The target is 5-formyltetrahydrofolate cyclo-ligase from Deinococcus, an enzyme of folate metabolism.

Target sequence: MLPLPASTAPKPAWRAWARELRAGLPDRSAEVSAHLAAFLRERGARRVLAYRALPGEPDVSALADAFELLTSRARFRPTPHLTLHPWHTATEVSRFGALQPPADAPRVGLEMVDAVLLPALAFDRRGVRLGYGGGFYDRLLPGFTGLTVGVVGEALVVDKLPSEAHDLRVAFLATETGVRRVQP

The site is built largely from loops. It mixes the target's aromatic residues F76, F96, Y132 and F136 with arginines such as R15, R77, R95 and R139. The design is a helical minibinder of 67 residues that meets this surface mainly through helices 1 and 3.

Starting binder: RTLTDRELDDLFELIYDSAINAGIPDDPDAVRERSRAIVRRELTGVVSEAEQERAFQEFMEIMEELR

In silico complex, binder last:
Amino acid sequence: MLPLPASTAPKPAWRAWARELRAGLPDRSAEVSAHLAAFLRERGARRVLAYRALPGEPDVSALADAFELLTSRARFRPTPHLTLHPWHTATEVSRFGALQPPADAPRVGLEMVDAVLLPALAFDRRGVRLGYGGGFYDRLLPGFTGLTVGVVGEALVVDKLPSEAHDLRVAFLATETGVRRVQP
Amino acid sequence: RTLTDRELDDLFELIYDSAINAGIPDDPDAVRERSRAIVRRELTGVVSEAEQERAFQEFMEIMEELR
């Protein structure tokens, strides 16, 4: 197991650590998806924004069997943002292998969403997200009142990540061991 | 000719995803080098060098905004 970065290390060091650790982890997507399904059903969630898993991320696409999944696409003009689309519109393969919606696919508003599943390189026990550096969820989620669930392998949940006062925090963490509420 | 908004979005997504996969989004100089290389690779023979430079500069402005 790789040693953790120093507690004072900046975000880039944590991202390098997380990428290296993730590359060696087993695929636990089925377990993660089963825990997510049970949690979402218990909370009465129906419309769920999920993500198209990149290599090393838990694949949650099985949730489409039981939930109205949505997917997103990054846009860059006029300013960076995400657009949300029905899951079934993810018919293109990106240059990096992920399925994504065509640019002209129908859009769904965030106000229609019950839960958002967020991928990351890592989370901490307070729900602080170590993302890929683009800030797309930080731009999407202000004002969202539904469930926020960080999805990651258990080995990538650390005690404390570097954070600033205004950083996005998820309310729940889902790993292969279950779904749990974050600590204050 | 000039690039359409969709062509620019697709290009920017390609460059951004490349930087993410390379683990360099926190390194402005590395992002700049990669961005310029990808712009040249994808747009040589498609649009003028001036249009290539405009696309590159717009992407770098977006990356600065994202920080």

Nothing here is measured at the bench: all structures and effects on binding are a model's predictions. Each round mutates the running best binder and is judged against it.

## Round 1: position 17

D17, in binder helix 1, lies against target F96. What follows from D to A at position 17?

Prediction: The mutation greatly stabilizes the complex and gives a new running best. A17 touches both target R95 and F96, while binder E13 gains a hydrogen bond to the R95 backbone. A small nonpolar group probably fits here without the cost of burying a charge against a ring.

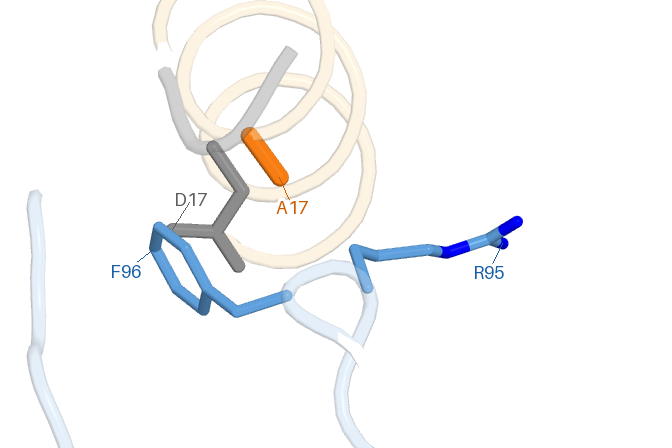
D to A at position 17, with the old side chain gray, the new one orange and target R95 and F96 blue. Dashes in these pictures mark polar contacts in a single prediction; the text counts only contacts that most of the models share.

## Round 2: position 25

P25, in a binder loop, only grazes target Y132. What does P to L at position 25 do?

Prediction: Stability is about the same, so proline stays. Leucine reaches target G133, but this contact seems to add little.

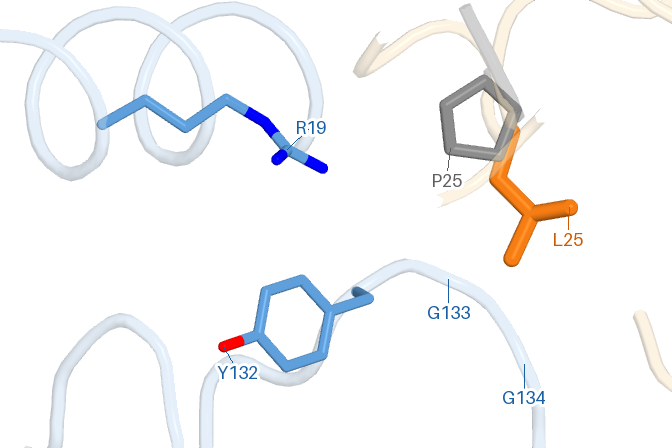
P to L at position 25, near target Y132 and G133.

## Round 3: position 13

In helix 1, binder E13 contacts target F76, R95 and F96, and hydrogen bonds to Q100 and the R95 backbone. How does E to D at position 13 fare?

Prediction: It destabilizes the complex and is dropped. Aspartate keeps target F76 and forms a salt bridge with R95, but loses the hydrogen bonds and the F96 contact. Since the charge is unchanged, shorter reach is the likely cause.

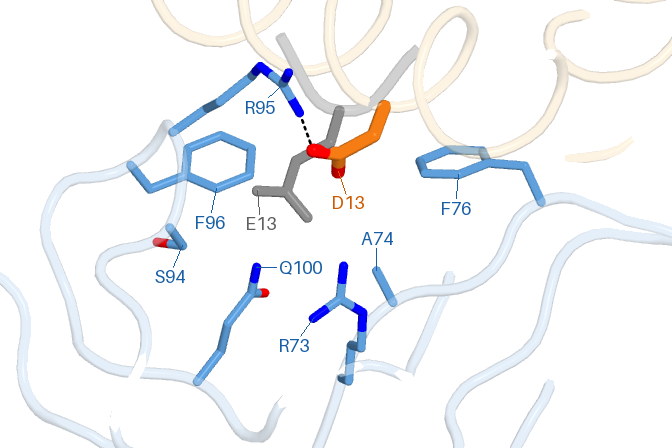
E to D at position 13, with target F76, R95, F96 and Q100.

## Round 4: positions 14 and 65

Binder L14 rests on target R95. In helix 3, binder E65 touches target P80 and holds R139 through a salt bridge and a backbone hydrogen bond. What comes of L to K at position 14 with E to I at position 65?

Prediction: The pair leaves stability much as it is, and neither is kept. K14 puts a positive charge beside target R95, while I65 lies against target P80 and R139. A penalty and a gain may cancel, though neither is tested alone.

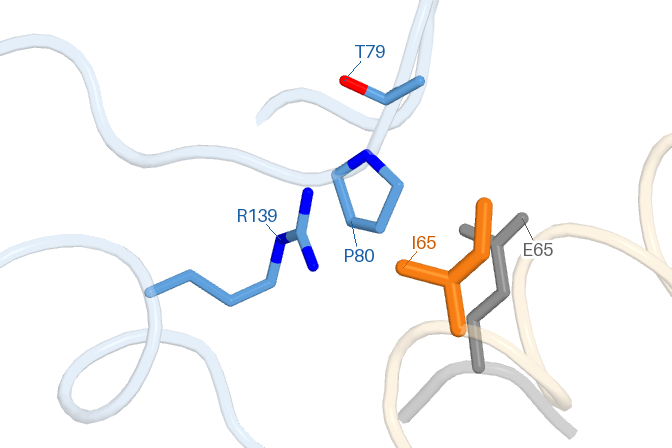
E to I at position 65, beside target T79, P80 and R139.

## Round 5: positions 16 and 67

Binder Y16, in helix 1, nestles among target F76, F96 and F136, and the binder's terminal R67 brushes target G133. What happens with Y to G at position 16 and R to M at position 67?

Prediction: The complex is greatly destabilized, and the running best stands. G16 hardly reaches target F76, M67 has no lasting contact, and binder D9 loses its hydrogen bonds to the target backbone. Losing the ring probably matters, as may glycine's weak helix preference, but the two mutations are not separated.

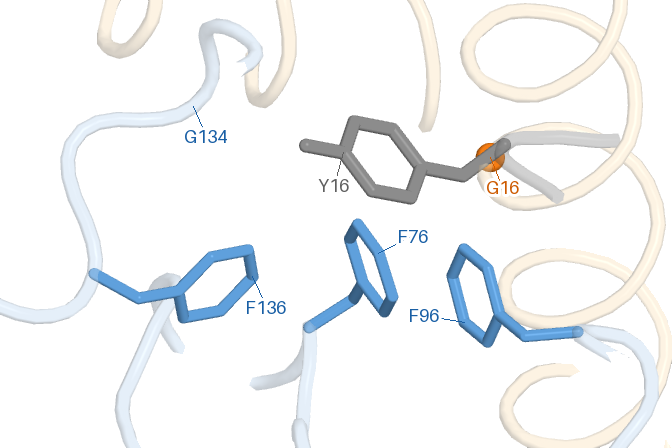
Y to G at position 16, among target F76, F96 and F136.

## Round 6: positions 16 and 67

With binder Y16 still among the target's rings and binder R67 near target G133, what about Y to I at position 16 and R to L at position 67?

Prediction: These also greatly destabilize the complex and are discarded. I16 retains target F76 and F96 but misses F136, and L67 finds no steady partner. A branched side chain may be a poor substitute for a flat ring, although position 67 could share the blame.

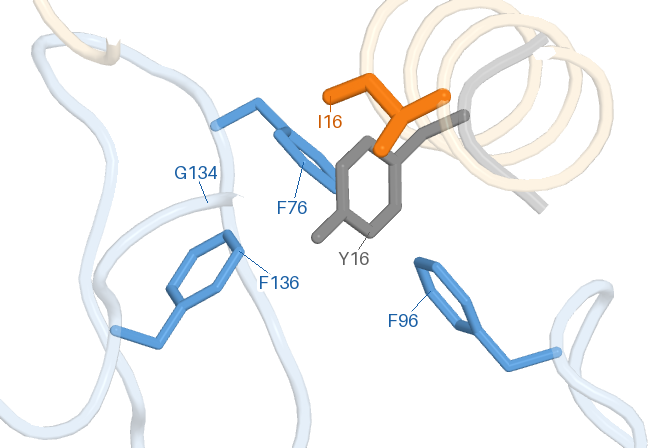
Y to I at position 16, among target F76, F96 and F136.

## Round 7: positions 13 and 26

Binder E13 hydrogen bonds to target R95 and Q100. In the binder loop, D26 touches target P12 and forms a salt bridge with R15. What is the effect of E to D at position 13 with D to E at position 26?

Prediction: Together they greatly destabilize the complex, so both are dropped. The binder shifts, D13 keeps only target F76, and E26 lies against target R15 and Y132 without the salt bridge. The loss exceeds that in round 3, suggesting that length matters at position 26 too.

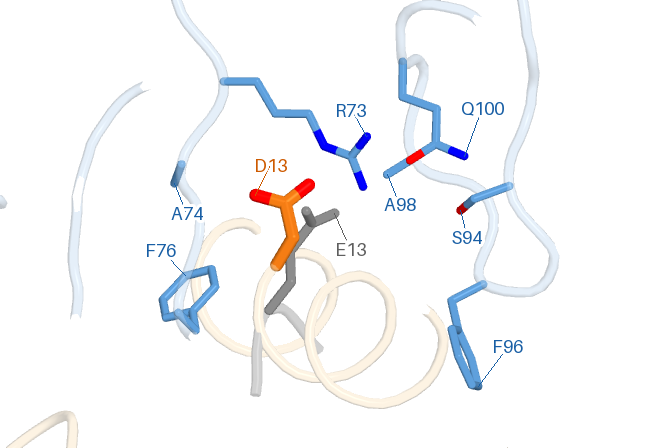
E to D at position 13, with target F76, F96 and Q100.

## Round 8: position 20

In helix 1, binder I20 skims target R19, F96 and Y132. How does the complex respond to I to V at position 20?

Prediction: Its stability hardly moves, and isoleucine remains. Valine settles against target F96 and Y132, and its backbone hydrogen bonds to R19, yet these closer contacts bring no evident benefit.

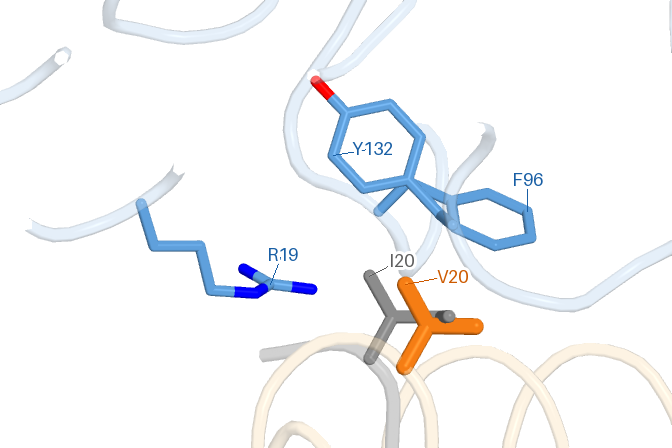
I to V at position 20, near target R19, F96 and Y132.

## Round 9: positions 61 and 65

In helix 3, binder E61 has no steady target partner, while E65 touches target P80 and pairs with R139. What results from E to R at position 61 and E to L at position 65?

Prediction: The pair stabilizes the complex, and both join the running best. R61 hydrogen bonds to the backbone of target P78. L65 gives up the salt bridge but lies against target T79 and P80, keeping its backbone bond to R139. A better fit to this loop is the likely reason, and either mutation could be responsible.

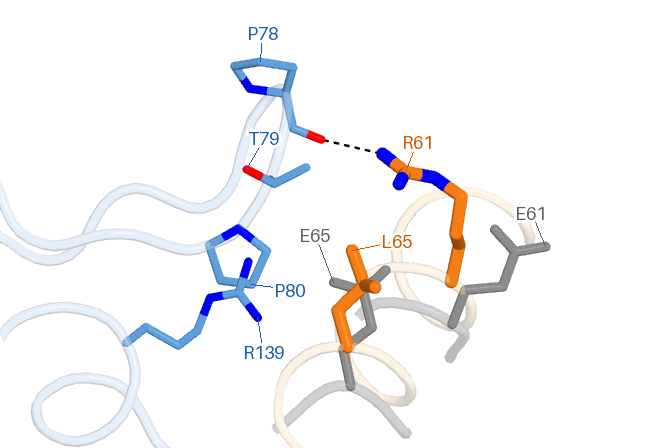
E to R at position 61 and E to L at position 65, with target P78, T79, P80 and R139.

## Round 10: position 62

Binder I62, in helix 3, sits against target F76 and P80. What does I to Y at position 62 bring?

Prediction: Tyrosine greatly destabilizes the complex and is not kept. It touches the same residues, but binder R61 loses target P78 and binder L65 loses target T79. The larger ring probably pushes its neighbors away from the loop.

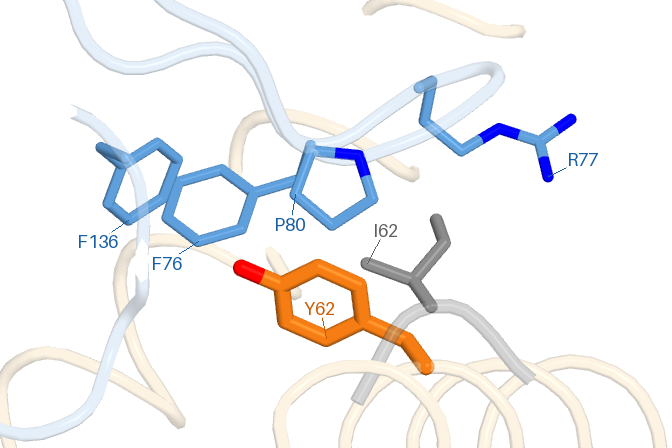
I to Y at position 62, beside target F76 and P80.

## Round 11: position 9

From helix 1, binder D9 hydrogen bonds to the backbone of target F76 and R77. How does D to E at position 9 turn out?

Prediction: The complex is stabilized, and E9 enters the running best. It preserves those bonds while lying along target R75, F76 and R77. The extra methylene seems to add packing without spoiling the polar contacts.

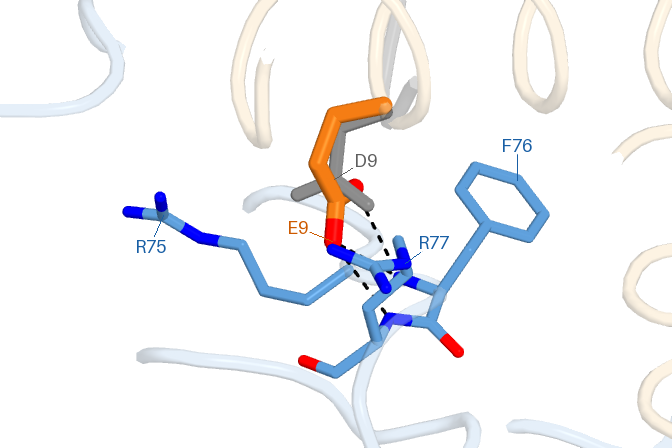
D to E at position 9, alongside target R75, F76 and R77.

## Round 12: positions 12 and 62

Binder F12, in helix 1, leans on target F76 and R77, and binder I62 on target F76 and P80. What follows from F to M at position 12 with I to W at position 62?

Prediction: This combination greatly destabilizes the complex and is set aside. M12 keeps the same partners, and W62 adds target F136 and a hydrogen bond to the F76 backbone. However, binder E9 loses its bond to target R77. Crowding at position 62 would agree with round 10, though losing the binder's F12 ring may also count.

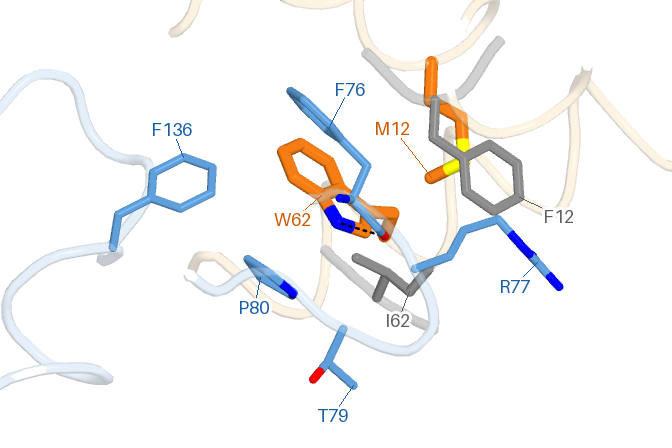
F to M at position 12 and I to W at position 62, with target F76, R77, P80 and F136.

## Round 13: position 25

Binder P25 now rests on target G133. What does P to L at position 25 do in this setting?

Prediction: Again stability is about level, and proline stays. Leucine covers target Y132 and G133, but binder Y16 loses target G134 and binder I20 loses its bond to target R19, perhaps an even trade.

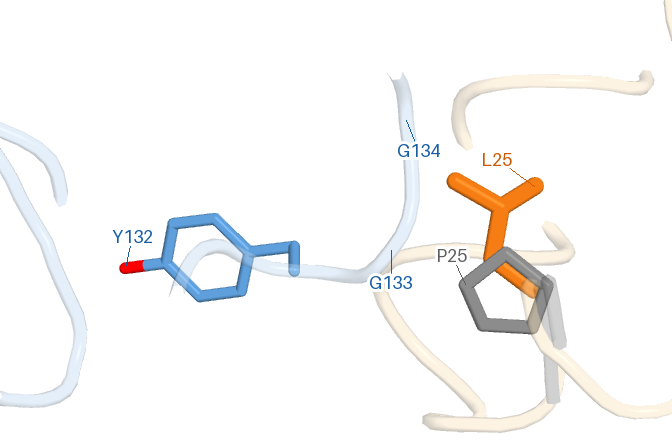
P to L at position 25, near target Y132, G133 and G134.

## Round 14: position 17

Binder A17 is tucked against target R95 and F96. What happens with A to L at position 17?

Prediction: Leucine destabilizes the complex, so alanine remains. L17 touches only target F96, and binder E13 loses its hydrogen bond to target R95. Since both aspartate and leucine trail alanine, small size appears to matter here.

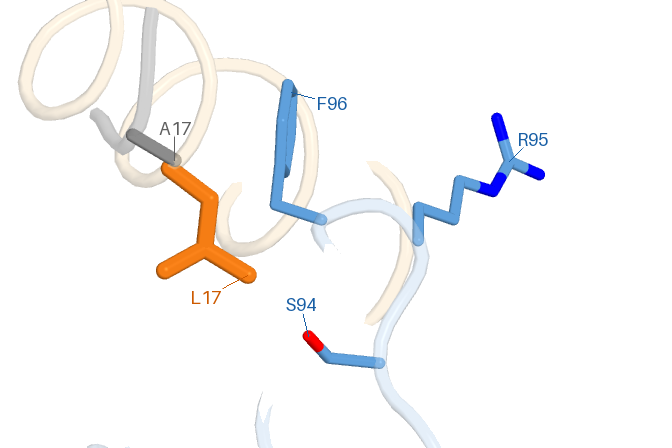
A to L at position 17, beside target R95 and F96.

## Round 15: position 16

Binder Y16 now contacts target F76, F96, G134 and F136. How does Y to I at position 16 fare alone?

Prediction: It destabilizes the complex and is dropped. Isoleucine holds target F76 and F96 but loses G134 and F136. With position 67 untouched, this points to the reach of the ring as important.

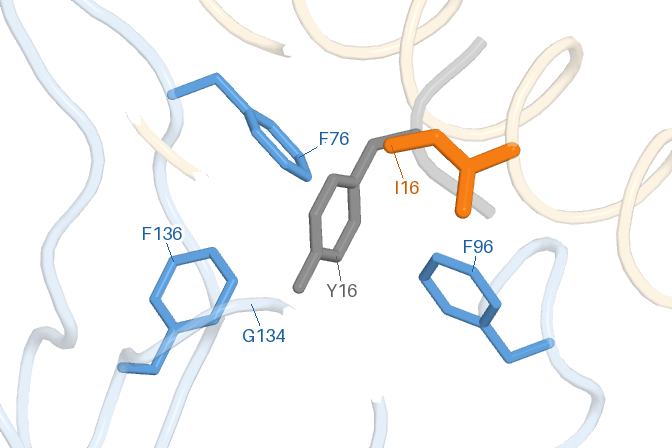
Y to I at position 16, among target F76, F96, G134 and F136.

## Round 16: position 13

Binder E13 still lies on target F76 and F96 and bonds to R95 and Q100. What comes of E to Q at position 13?

Prediction: Stability is essentially unchanged, and glutamate stays. Neutral glutamine reproduces all its contacts. Taken with round 3, this suggests that length and hydrogen bonding count for more than charge.

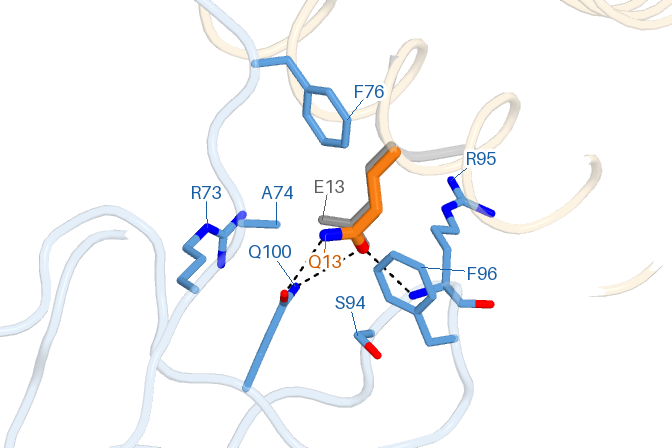
E to Q at position 13, with target F76, R95, F96 and Q100.

## Round 17: position 16

Binder Y16 spans target F76, F96, G134 and F136. What is the effect of Y to H at position 16?

Prediction: The complex is about as stable as before, and tyrosine is retained. Histidine reaches the same target residues, so a flat aromatic ring is probably the useful feature.

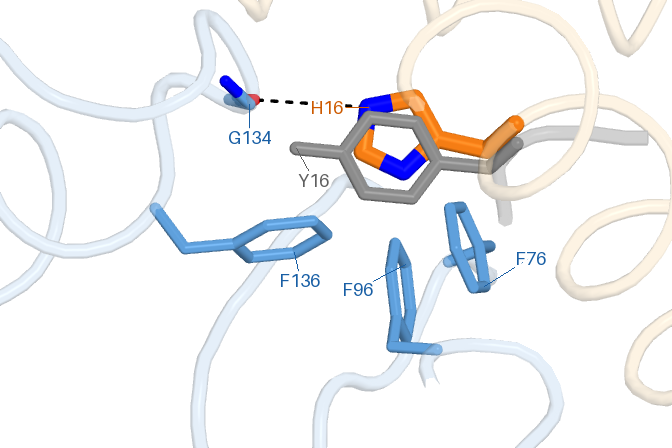
Y to H at position 16, among target F76, F96, G134 and F136.

## Round 18: position 20

Binder I20 now touches target Y132 and makes a backbone hydrogen bond to R19. What does I to F at position 20 bring?

Prediction: There is little change in stability, and isoleucine stays. Phenylalanine contacts target L54, F96 and Y132, while binder E13 swaps its bond to the target R95 backbone for salt bridges. The position seems to accept hydrophobic groups of several sizes.

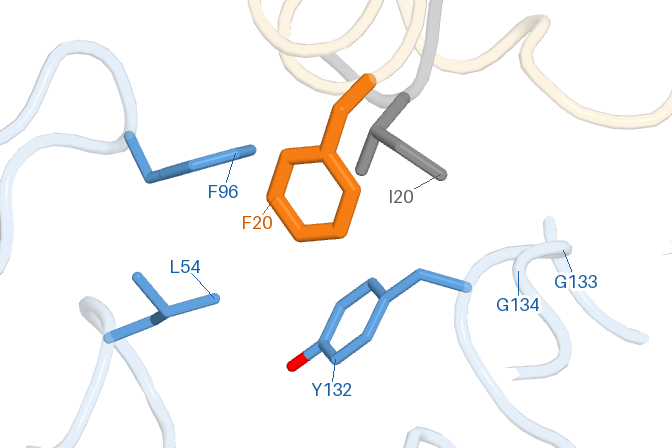
I to F at position 20, near target L54, F96 and Y132.

## What this target wants

The overall best design comes from round 11. It carries D to E at position 9, D to A at position 17, E to R at position 61 and E to L at position 65, which together are predicted to greatly stabilize the complex relative to the start.

Final binder: RTLTDRELEDLFELIYASAINAGIPDDPDAVRERSRAIVRRELTGVVSEAEQERAFQEFMRIMELLR

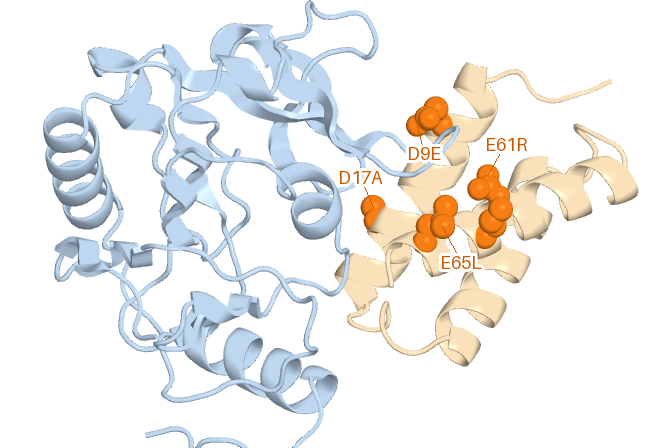
The final complex, with the target pale blue, the binder pale orange and side chains that differ from the start as orange spheres.

The predictions favor a helix 1 fitted closely around target F76 and F96. On the binder, that means glutamate at position 9 to bond with the target backbone, glutamate or glutamine at 13, a ring such as tyrosine or histidine at 16, and a residue as small as alanine at 17.

On helix 3, they favor isoleucine at 62, with arginine at 61 and leucine at 65 as a pair facing target P78 to P80. Binder positions 20 and 25 tolerate the hydrophobic replacements tried, while D26 is probably worth keeping for its salt bridge to target R15.

The changes expected to weaken binding are shortening position 13, removing the ring at 16, placing aspartate or leucine at 17, and putting a large aromatic at 62. Despite the site's many arginines, the modelled complex appears to depend more on side-chain length and shape than on the amount of negative charge the binder carries.